# Designing a minibinder for a Halorussus CHRD domain-containing protein

The target is a CHRD domain-containing protein from Halorussus.

Target sequence: MTHVTRRRYLAALGSGALGTAALGPAVRASRRPDAEAFGAEAFGAWLTGANEVPPVETDAFGFAGFRLARDRSHIDYRLVVAGIENVEESHVHKGPPDLNGNVVAYLFGPAQDPVDETGLLASGRLTDDDMIWPLTDVAGMAEQMRAANVYVNVHTTAHPSGEIRGQIRPLSLGDGASASAGRRE

Starting binder: MDTVVEEVIKALIVILENKPDMPMEDKLALLLAAQNYAEDDAPDDPEGVEDLKEAVEAGKKLFYENIEKGSVDAQEIIRGLREALERTRRRRQ

A model of the two together, with the target as the first chain:
């Protein structure tokens, strides 16, 4: 029974506490315009109740950011929320914007005690071992993110099916970043 | 009553004020994700979407200007977002 991911919950032990260890000079020295600072490929989701299926009335919202490592060994993520209460879990699900789908990775939880949060809910790293069928590896997850076939949502006690949700989509810096990345690969 | 774009800009400000030390690449990803959402979910407010896009472009410029330093001051991004929020509110009134 090993589909449970080995996630580290790095957030959450007080305002900004997680960020303190990670706030050191994470990005340093001379860098190419977008390669290291933005990552080889980045994806993001804007989470609202209106995006849930069916829609949820809530003042809560969130953002999930994902970066695929250049060697494709992992995806780093950060999940930030605001005004959300009694959070139990957050996942990546496989599905289009208008349908509900199966869990394909855990981002947070299950929490022993539900949490209220405005701030960093979770951050971590997804590897092949964190994928849940039908996904089996990081490359497969990245393909789903490129195709906008996966979404993030956040489950709460009041909304066990999800309170806020957003489709994961590629992020582009525009002509320079997009053209550069495409040409080099 | 706030439009979709106004709610997005306010949400961006809330996140950036709460996590001002977020890595600069995550700040940029945040702006781009919000722009994508507004483009999809406010198609009937092209002027509001353009106000947000101008603030996002300003954020991208800050990112490039500070790439060697490795950080961007969240308050500079927030200033641009507040200007965008004011502009879009004024147009609606």
């Amino acid at each position: 029974m090993t589909h449970v991911t080995r996630r580290r919950y790095l957030a959450a032990l007080g305002s900004g506490a997680l960020g303190t260890a990670a706030l050191g000079p994470a990005v340093r020295a001379s860098r190419r315009p977008d390669a290291e600072a933005f990552g080889a490929e980045a994806f993001g989701a804007w989470l609202t109740g209106a995006n849930e299926v069916p829609p949820v009335e809530t003042d809560a919202f969130g953002f999930a950011g994902f970066r695929l490592a250049r060697d494709r060994s992992h995806i780093d993520y950060r999940l930030v929320v605001a005004g959300i209460e009694n959070v139990e879990e957050s996942h990546v699900h496989k599905g289009p914007p208008d349908l509900n789908g199966n869990v394909v990775a855990y981002l947070f939880g299950p929490a022993q005690d539900p949490v209220d949060e405005t701030g960093l809910l979770a951050s971590g790293r997804l590897t092949d071992d964190d994928m849940i069928w039908p996904l089996t590896d990081v490359a497969g997850m990245a393909e789903q993110m490129r195709a906008a076939n996966v979404y993030v949502n956040v489950h709460t006690t009041a909304h066990p099916s999800g309170e806020i949700r957003g489709q994961i989509r590629p992020l582009s810096l525009g002509d320079g970043a997009s053209a550069s990345a495409g040409r080099r690969e | 009553m706030d439009t979709v774009v106004e709610e997005v800009i306010k949400a961006l400000i809330v996140i950036l004020e709460n996590k001002p030390d977020m890595p600069m690449e995550d700040k940029l990803a945040l702006l781009l994700a919000a722009q994508n959402y507004a483009e999809d979910d406010a198609p009937d407010d092209p002027e509001g979407v353009e106000d947000l896009k101008e603030a996002v472009e300003a954020g991208k410029k800050l990112f490039y200007e500070n790439i060697e330093k490795g950080s961007v001051d969240a308050q500079e991004i927030i200033r641009g977002l507040r200007e965008a929020l004011e502009r879009t509110r004024r147009r609606r009134q």

Every structure and binding outcome here is a prediction, with no experimental measurement behind it.

## Variant 1

What does V8F/A11S, in helix 1, do to the starting binder?

Result: Predicted affinity falls sharply, so the start remains the running best. Binder Ala11 originally rests against target Trp46 and Phe61, while binder Val8 grazes Trp46. The variant cannot be placed reliably. Added bulk or polarity may suit this aromatic surface poorly, though neither mutation is tested alone.

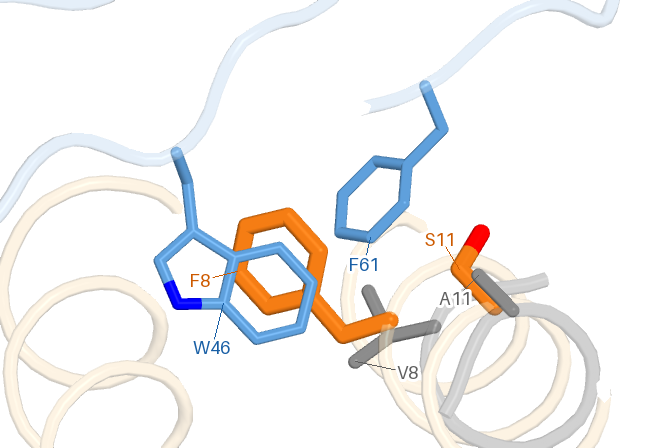
V8F/A11S is shown with old side chains in gray, new ones in orange, and target Trp46 and Phe61 in blue. Here and below, any dashes link polar atoms that lie close in one sampled model; the description keeps to bonds found in a majority of the models.

## Variant 2

How does helix 2 respond to A29L/A34T?

Result: This is a much poorer predicted binder and is set aside. Binder Leu29 adds target Leu171 to alanine's contacts with Phe38 and Phe63, and binder Thr34 adds a hydrogen bond to target Trp46. However, the binder shifts, and its Leu12, Leu28 and Leu32 lose target Trp46, Leu173 and Phe38, respectively. Those losses may outweigh the local gains.

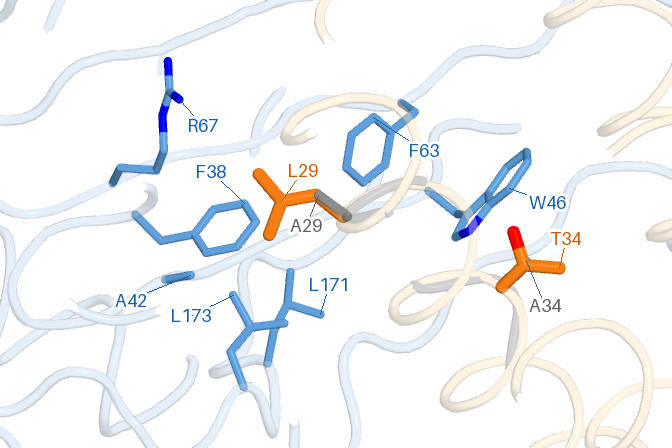
A29L/A34T appears near target Phe38, Trp46, Phe63 and Leu171, with the old binder overlaid on the new pose.

## Variant 3

What follows when D26Q/D40E replaces two aspartates in helix 2?

Result: The calculation strongly disfavors the pair, which is dropped. Binder Asp26 normally forms salt bridges with target Arg67 and Arg78, and binder Asp40 with target Arg169. Glutamine removes a charge and glutamate moves one outward; either could explain why no dependable bound arrangement emerges.

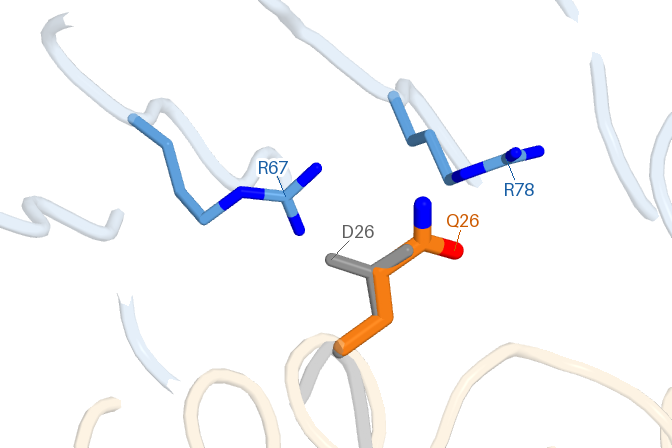
D26Q is drawn with target Arg67 and Arg78, the variant overlaid on the earlier pose.

## Variant 4

How do the larger side chains of L30W/A33M fare in the middle of helix 2?

Result: The variant is predicted to bind far worse, leaving the running best unchanged. Binder Leu30 lies against target Trp46 and Phe63, and binder Ala33 against that same phenylalanine. The new complex is too uncertain to read, but crowding is a plausible cause.

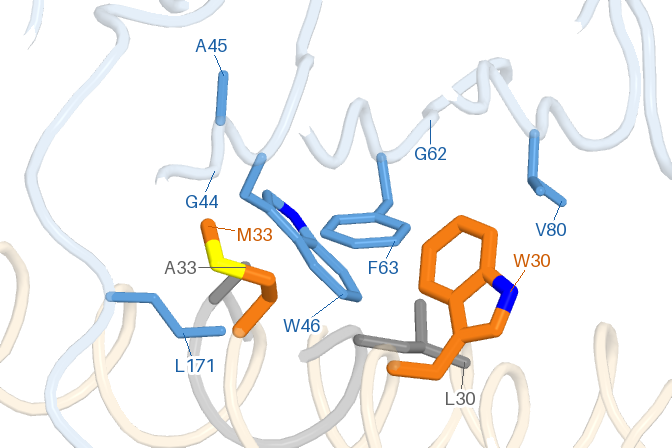
L30W/A33M is shown with target Ala45, Trp46, Phe63 and Val80.

## Variant 5

What happens when A11G/F63I shrinks side chains in helices 1 and 3?

Result: Predicted affinity rises greatly, and this becomes the running best. Binder Gly11 only brushes target Trp46 and Phe61, where alanine sat closely. At binder position 63, isoleucine meets target Phe38, whereas phenylalanine met Ala37.

As the binder resettles, its Ala33 gains target Ala45, its Tyr37 hydrogen-bonds to target Thr48, and its Ile67 reaches target Phe38, although its Leu32 loses that ring. The smaller residues may allow a better overall fit, but neither can be credited alone.

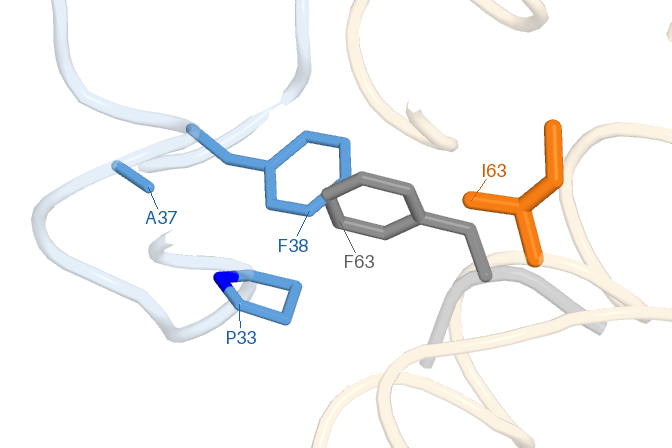
F63I is shown beside target Pro33, Ala37 and Phe38.

## Variant 6

Does exchanging isomers in helices 2 and 3, with L32I/I67L, matter?

Result: The exchange is predicted to weaken binding greatly and is not kept. Binder residue 32 still touches target Leu171 and Leu173, and binder residue 67 still touches target Phe38. Elsewhere, binder Glu25 gains a backbone hydrogen bond with target Arg67, but binder Ala29, Ala33 and Asn36 lose target Phe63, Ala45 and Arg169, respectively. Side-chain branching may affect how helix 2 sits.

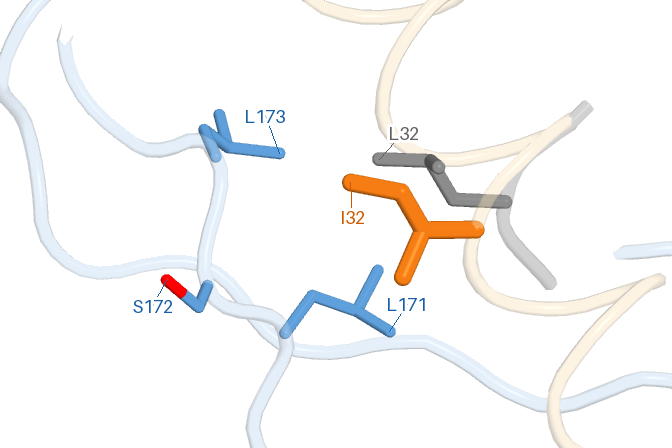
L32I appears with target Leu171, Ser172 and Leu173.

## Variant 7

What is the effect of P23S/L30K, in a loop and the following helix 2?

Result: Predicted affinity falls steeply, and both mutations are discarded. Binder Pro23 only skims target Arg78, whereas binder Leu30 nestles against target Trp46 and Phe63. The variant has no trustworthy placement. A charge against those rings is the likelier problem, though a looser loop could contribute.

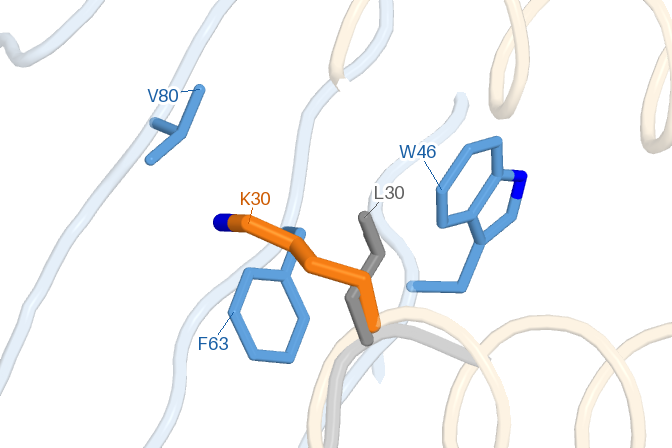
L30K is drawn with target Trp46, Phe63 and Val80, the variant superposed on the earlier pose.

## Variant 8

What comes of replacing asparagines in helices 1 and 2 with N18D/N36G?

Result: The variant is heavily disfavored by the calculation, so the running best stands. Binder Asn18 rests on target Thr118, while aspartate only grazes Thr118, Gly119 and Leu120. Binder Gly36 gives up asparagine's contact with target Arg169. Both sites lose packing, and glycine may also destabilize the helix.

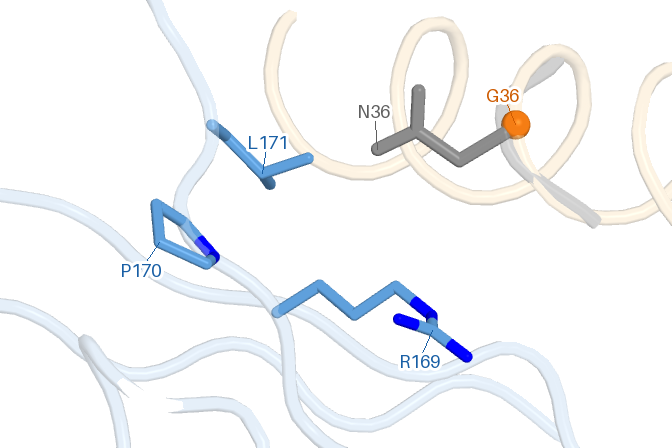
N36G is shown near target Arg169, Pro170 and Leu171.

## Variant 9

How does K19M/A29M fare, with methionines in helix 2 and the loop before it?

Result: It is a better predicted binder and becomes the running best. Binder Met19 keeps lysine's contacts with target Gly119 and Leu120 and adds Val80. Binder Ala29 touched only target Phe63; in the shifted pose, Met29 also reaches target Ala42, Gly65, Phe66, Arg67, Leu171 and Leu173. Its flexible, unbranched chain may fit here better than the leucine of variant 2, although both came with a second mutation.

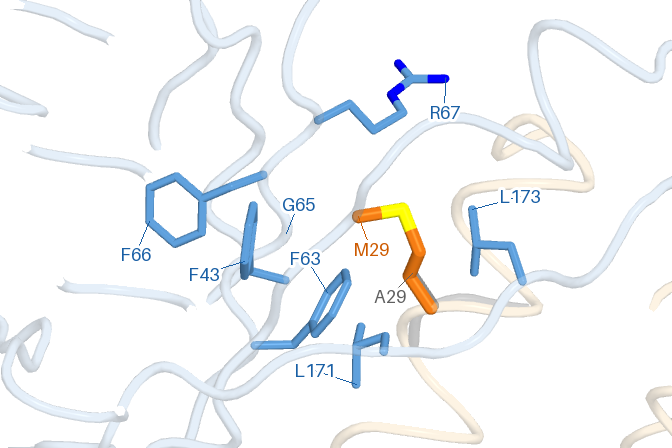
A29M is shown among target Phe63, Gly65, Phe66, Arg67, Leu171 and Leu173.

## Variant 10

Do the charge changes of E57R/K69S in helix 3 make a difference?

Result: Predicted affinity is essentially unchanged, and the pair is not adopted. The pose moves, but neither binder position touches the target consistently before or after, which probably explains the indifference.

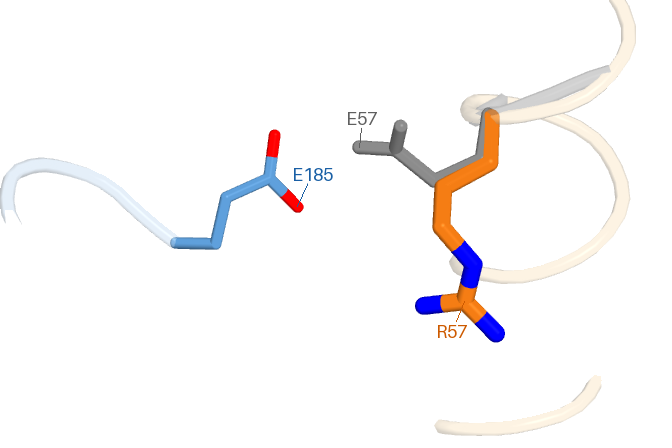
E57R appears with target Glu185, the old binder overlaid on the new pose.

## Variant 11

What happens when Y37H/Y64E replaces tyrosines in helices 2 and 3?

Result: The variant is predicted to bind about as well, and the running best keeps its tyrosines. Binder His37 retains target Trp46 but loses the packing and hydrogen bond with Thr48. Binder Glu64 loses target Phe38 and a hydrogen bond to the Leu173 backbone. After a shift, binder Glu25 and Leu32 gain target Ala37 and Leu173, respectively, perhaps compensating.

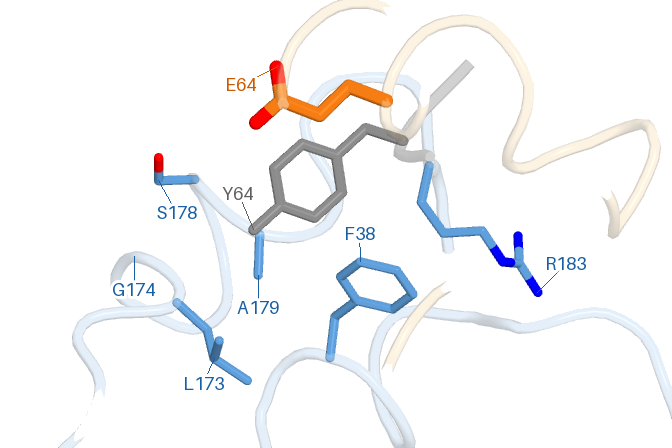
Y64E is shown with target Phe38, Leu173 and Gly174.

## Variant 12

How does helix 3 take K61A/I63M?

Result: The calculation shows no clear preference, so the running best stays. Binder position 61 has no lasting target contact either way, and binder Met63 loses isoleucine's contact with target Phe38. The repositioned binder may offset this, as its Glu25 and Leu32 reach target Leu173 and its Tyr37 reaches target Asn51.

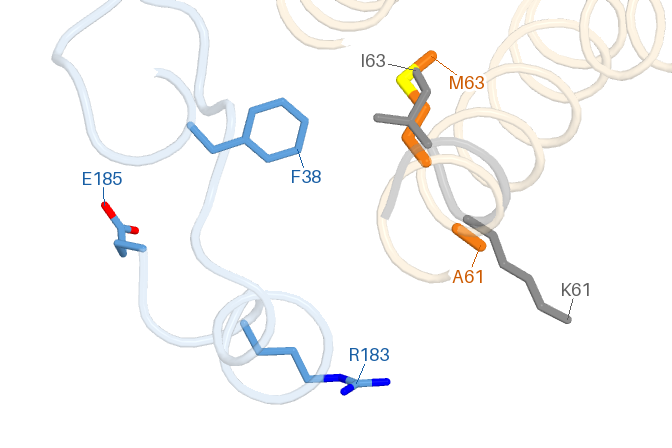
K61A/I63M is drawn with target Phe38, Arg183 and Glu185.

## Variant 13

What does D41P/I63V do, placing proline late in helix 2 and valine in helix 3?

Result: Predicted affinity holds about level, and neither mutation is carried forward. Binder Pro41 loses only aspartate's glancing contact with target Asn51, while binder Val63 still meets target Phe38. The binder shifts, and its Leu32 gains target Leu173. Its Glu25 loses a salt bridge to target Arg67 and its Asn36 leaves target Arg169, suggesting that neither interaction is essential here.

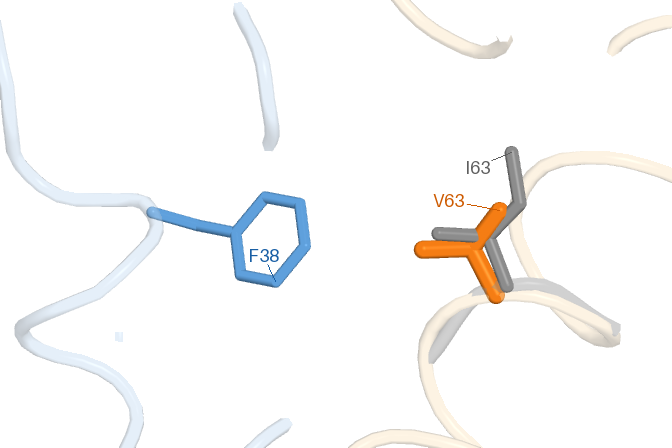
I63V appears beside target Phe38, with the old binder superposed on the new pose.

## Variant 14

What if E25H/Y37F removes a negative charge and a hydroxyl from helix 2?

Result: This is a comparable predicted binder and does not replace the running best. In an adjusted pose, binder His25 trades the salt bridge with target Arg67 for a hydrogen bond, keeps Phe38 and adds Ala37. Binder Phe37 still lies against target Trp46 and Thr48 without tyrosine's hydrogen bond, which again seems dispensable.

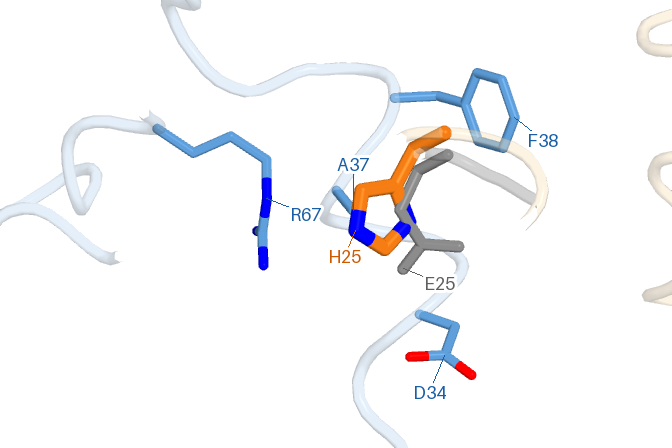
E25H is shown with target Asp34, Ala37, Phe38 and Arg67.

## Variant 15

How do the longer side chains of D26E/L30M fare in helix 2?

Result: Predicted binding is about the same, and the running best is retained. Binder Glu26 keeps the salt bridge to target Arg78, loses the one to Arg67 and touches target Phe63. Binder Met30 preserves leucine's contacts with target Trp46 and Phe63, and a shift brings binder Tyr37 to target Asn51. Unlike variants 3, 4 and 7, this pair preserves charge at 26 and a medium-sized nonpolar chain at 30, which may explain the tolerance.

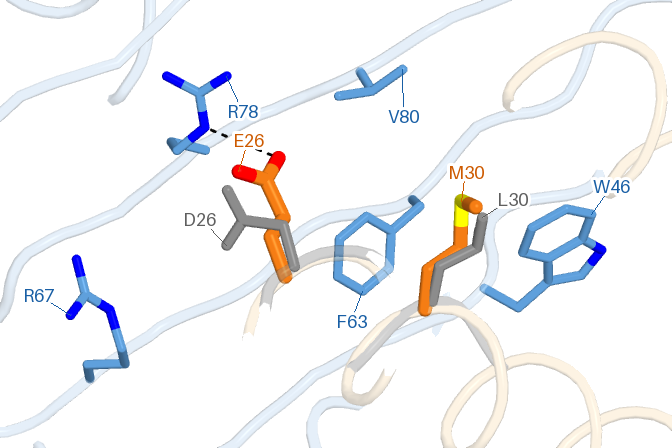
D26E/L30M is drawn with target Trp46, Phe63, Arg67 and Arg78.

## Variant 16

What follows from E68D/K69E near the end of helix 3?

Result: The calculation rates the two designs alike, so the pair is left out. Binder Glu68 leans on target Arg31, whereas aspartate just brushes Pro33 in the altered pose. Binder position 69 still has no stable target partner. This edge of the interface appears to contribute little.

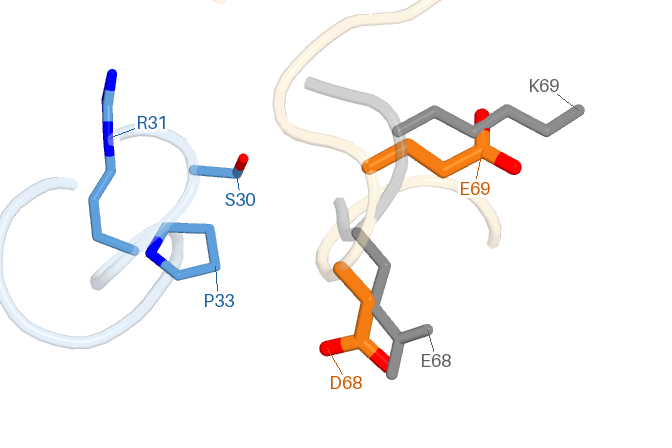
E68D/K69E appears with target Ser30, Arg31 and Pro33.

## Variant 17

What happens when M19E/S71K puts charges into the binder's loops?

Result: Predicted affinity stays much the same, as does the choice of running best. Binder Glu19 loses target Val80, keeps Gly119 and Leu120, and hydrogen-bonds to the Leu120 backbone. Binder position 71 makes no persistent contact in either form. With the pose shifted, binder Met22 and Pro23 gain target Arg78 and binder Leu32 gains target Leu173, while binder Asn36 loses target Arg169. This tolerance hints, without proof, that Met29 matters more than Met19 in variant 9.

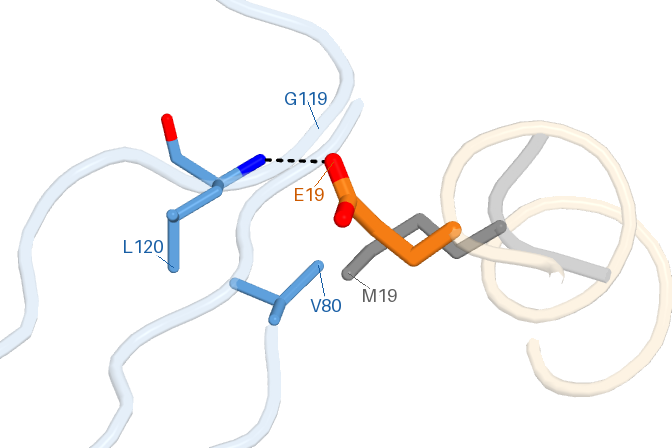
M19E is shown with target Val80, Gly119 and Leu120.

## The overall best design

Variant 9, carrying A11G/K19M/A29M/F63I, is the overall best. It is predicted to bind far better than the start, and its interface is modelled with confidence.

Final sequence: MDTVVEEVIKGLIVILENMPDMPMEDKLMLLLAAQNYAEDDAPDDPEGVEDLKEAVEAGKKLIYENIEKGSVDAQEIIRGLREALERTRRRRQ

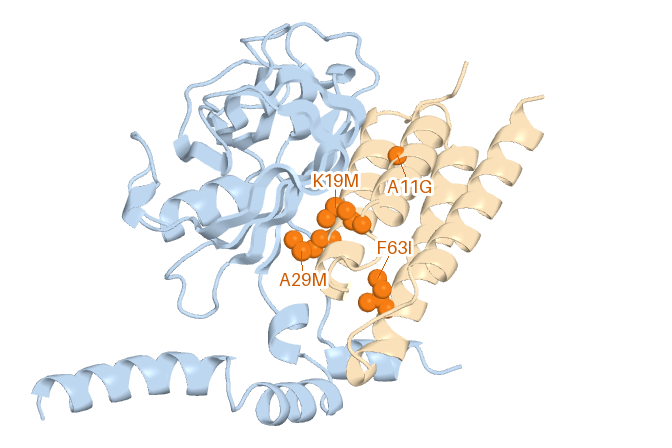
The whole complex shows the target in pale blue and the binder in pale orange, with side chains that differ from the start as orange spheres.

## What this target wants from a binder

The predictions favor a closely fitted nonpolar face against target Phe38, Trp46, Phe61 and Phe63. Binder helix 2 carries most of it, with methionine at 29, leucine or methionine at 30, leucine at 32, and small alanines at 33 and 34. Helix 1 adds Leu12, Val14 and Ile15, and helix 3 adds Ile67. Binder Gly11 is favored together with Ile63, where valine or methionine also appears acceptable.

Beside this face, the favored designs keep acidic binder residues at 26, facing target Arg78 and Arg67, and at 40, facing target Arg169. They also retain binder Asn18 and Asn36. Binder positions 19, 25, 37, 64 and 68 tolerate the substitutions tried, and changing charges away from the interface brings no predicted gain.

Because the mutations come in pairs, individual blame remains an inference. Still, the predictions argue against extra bulk at binder positions 8, 33 and 34, tryptophan or lysine at 30, loss of charge at 26, and glycine at 36. They also advise against treating leucine and isoleucine as interchangeable at 32 and 67.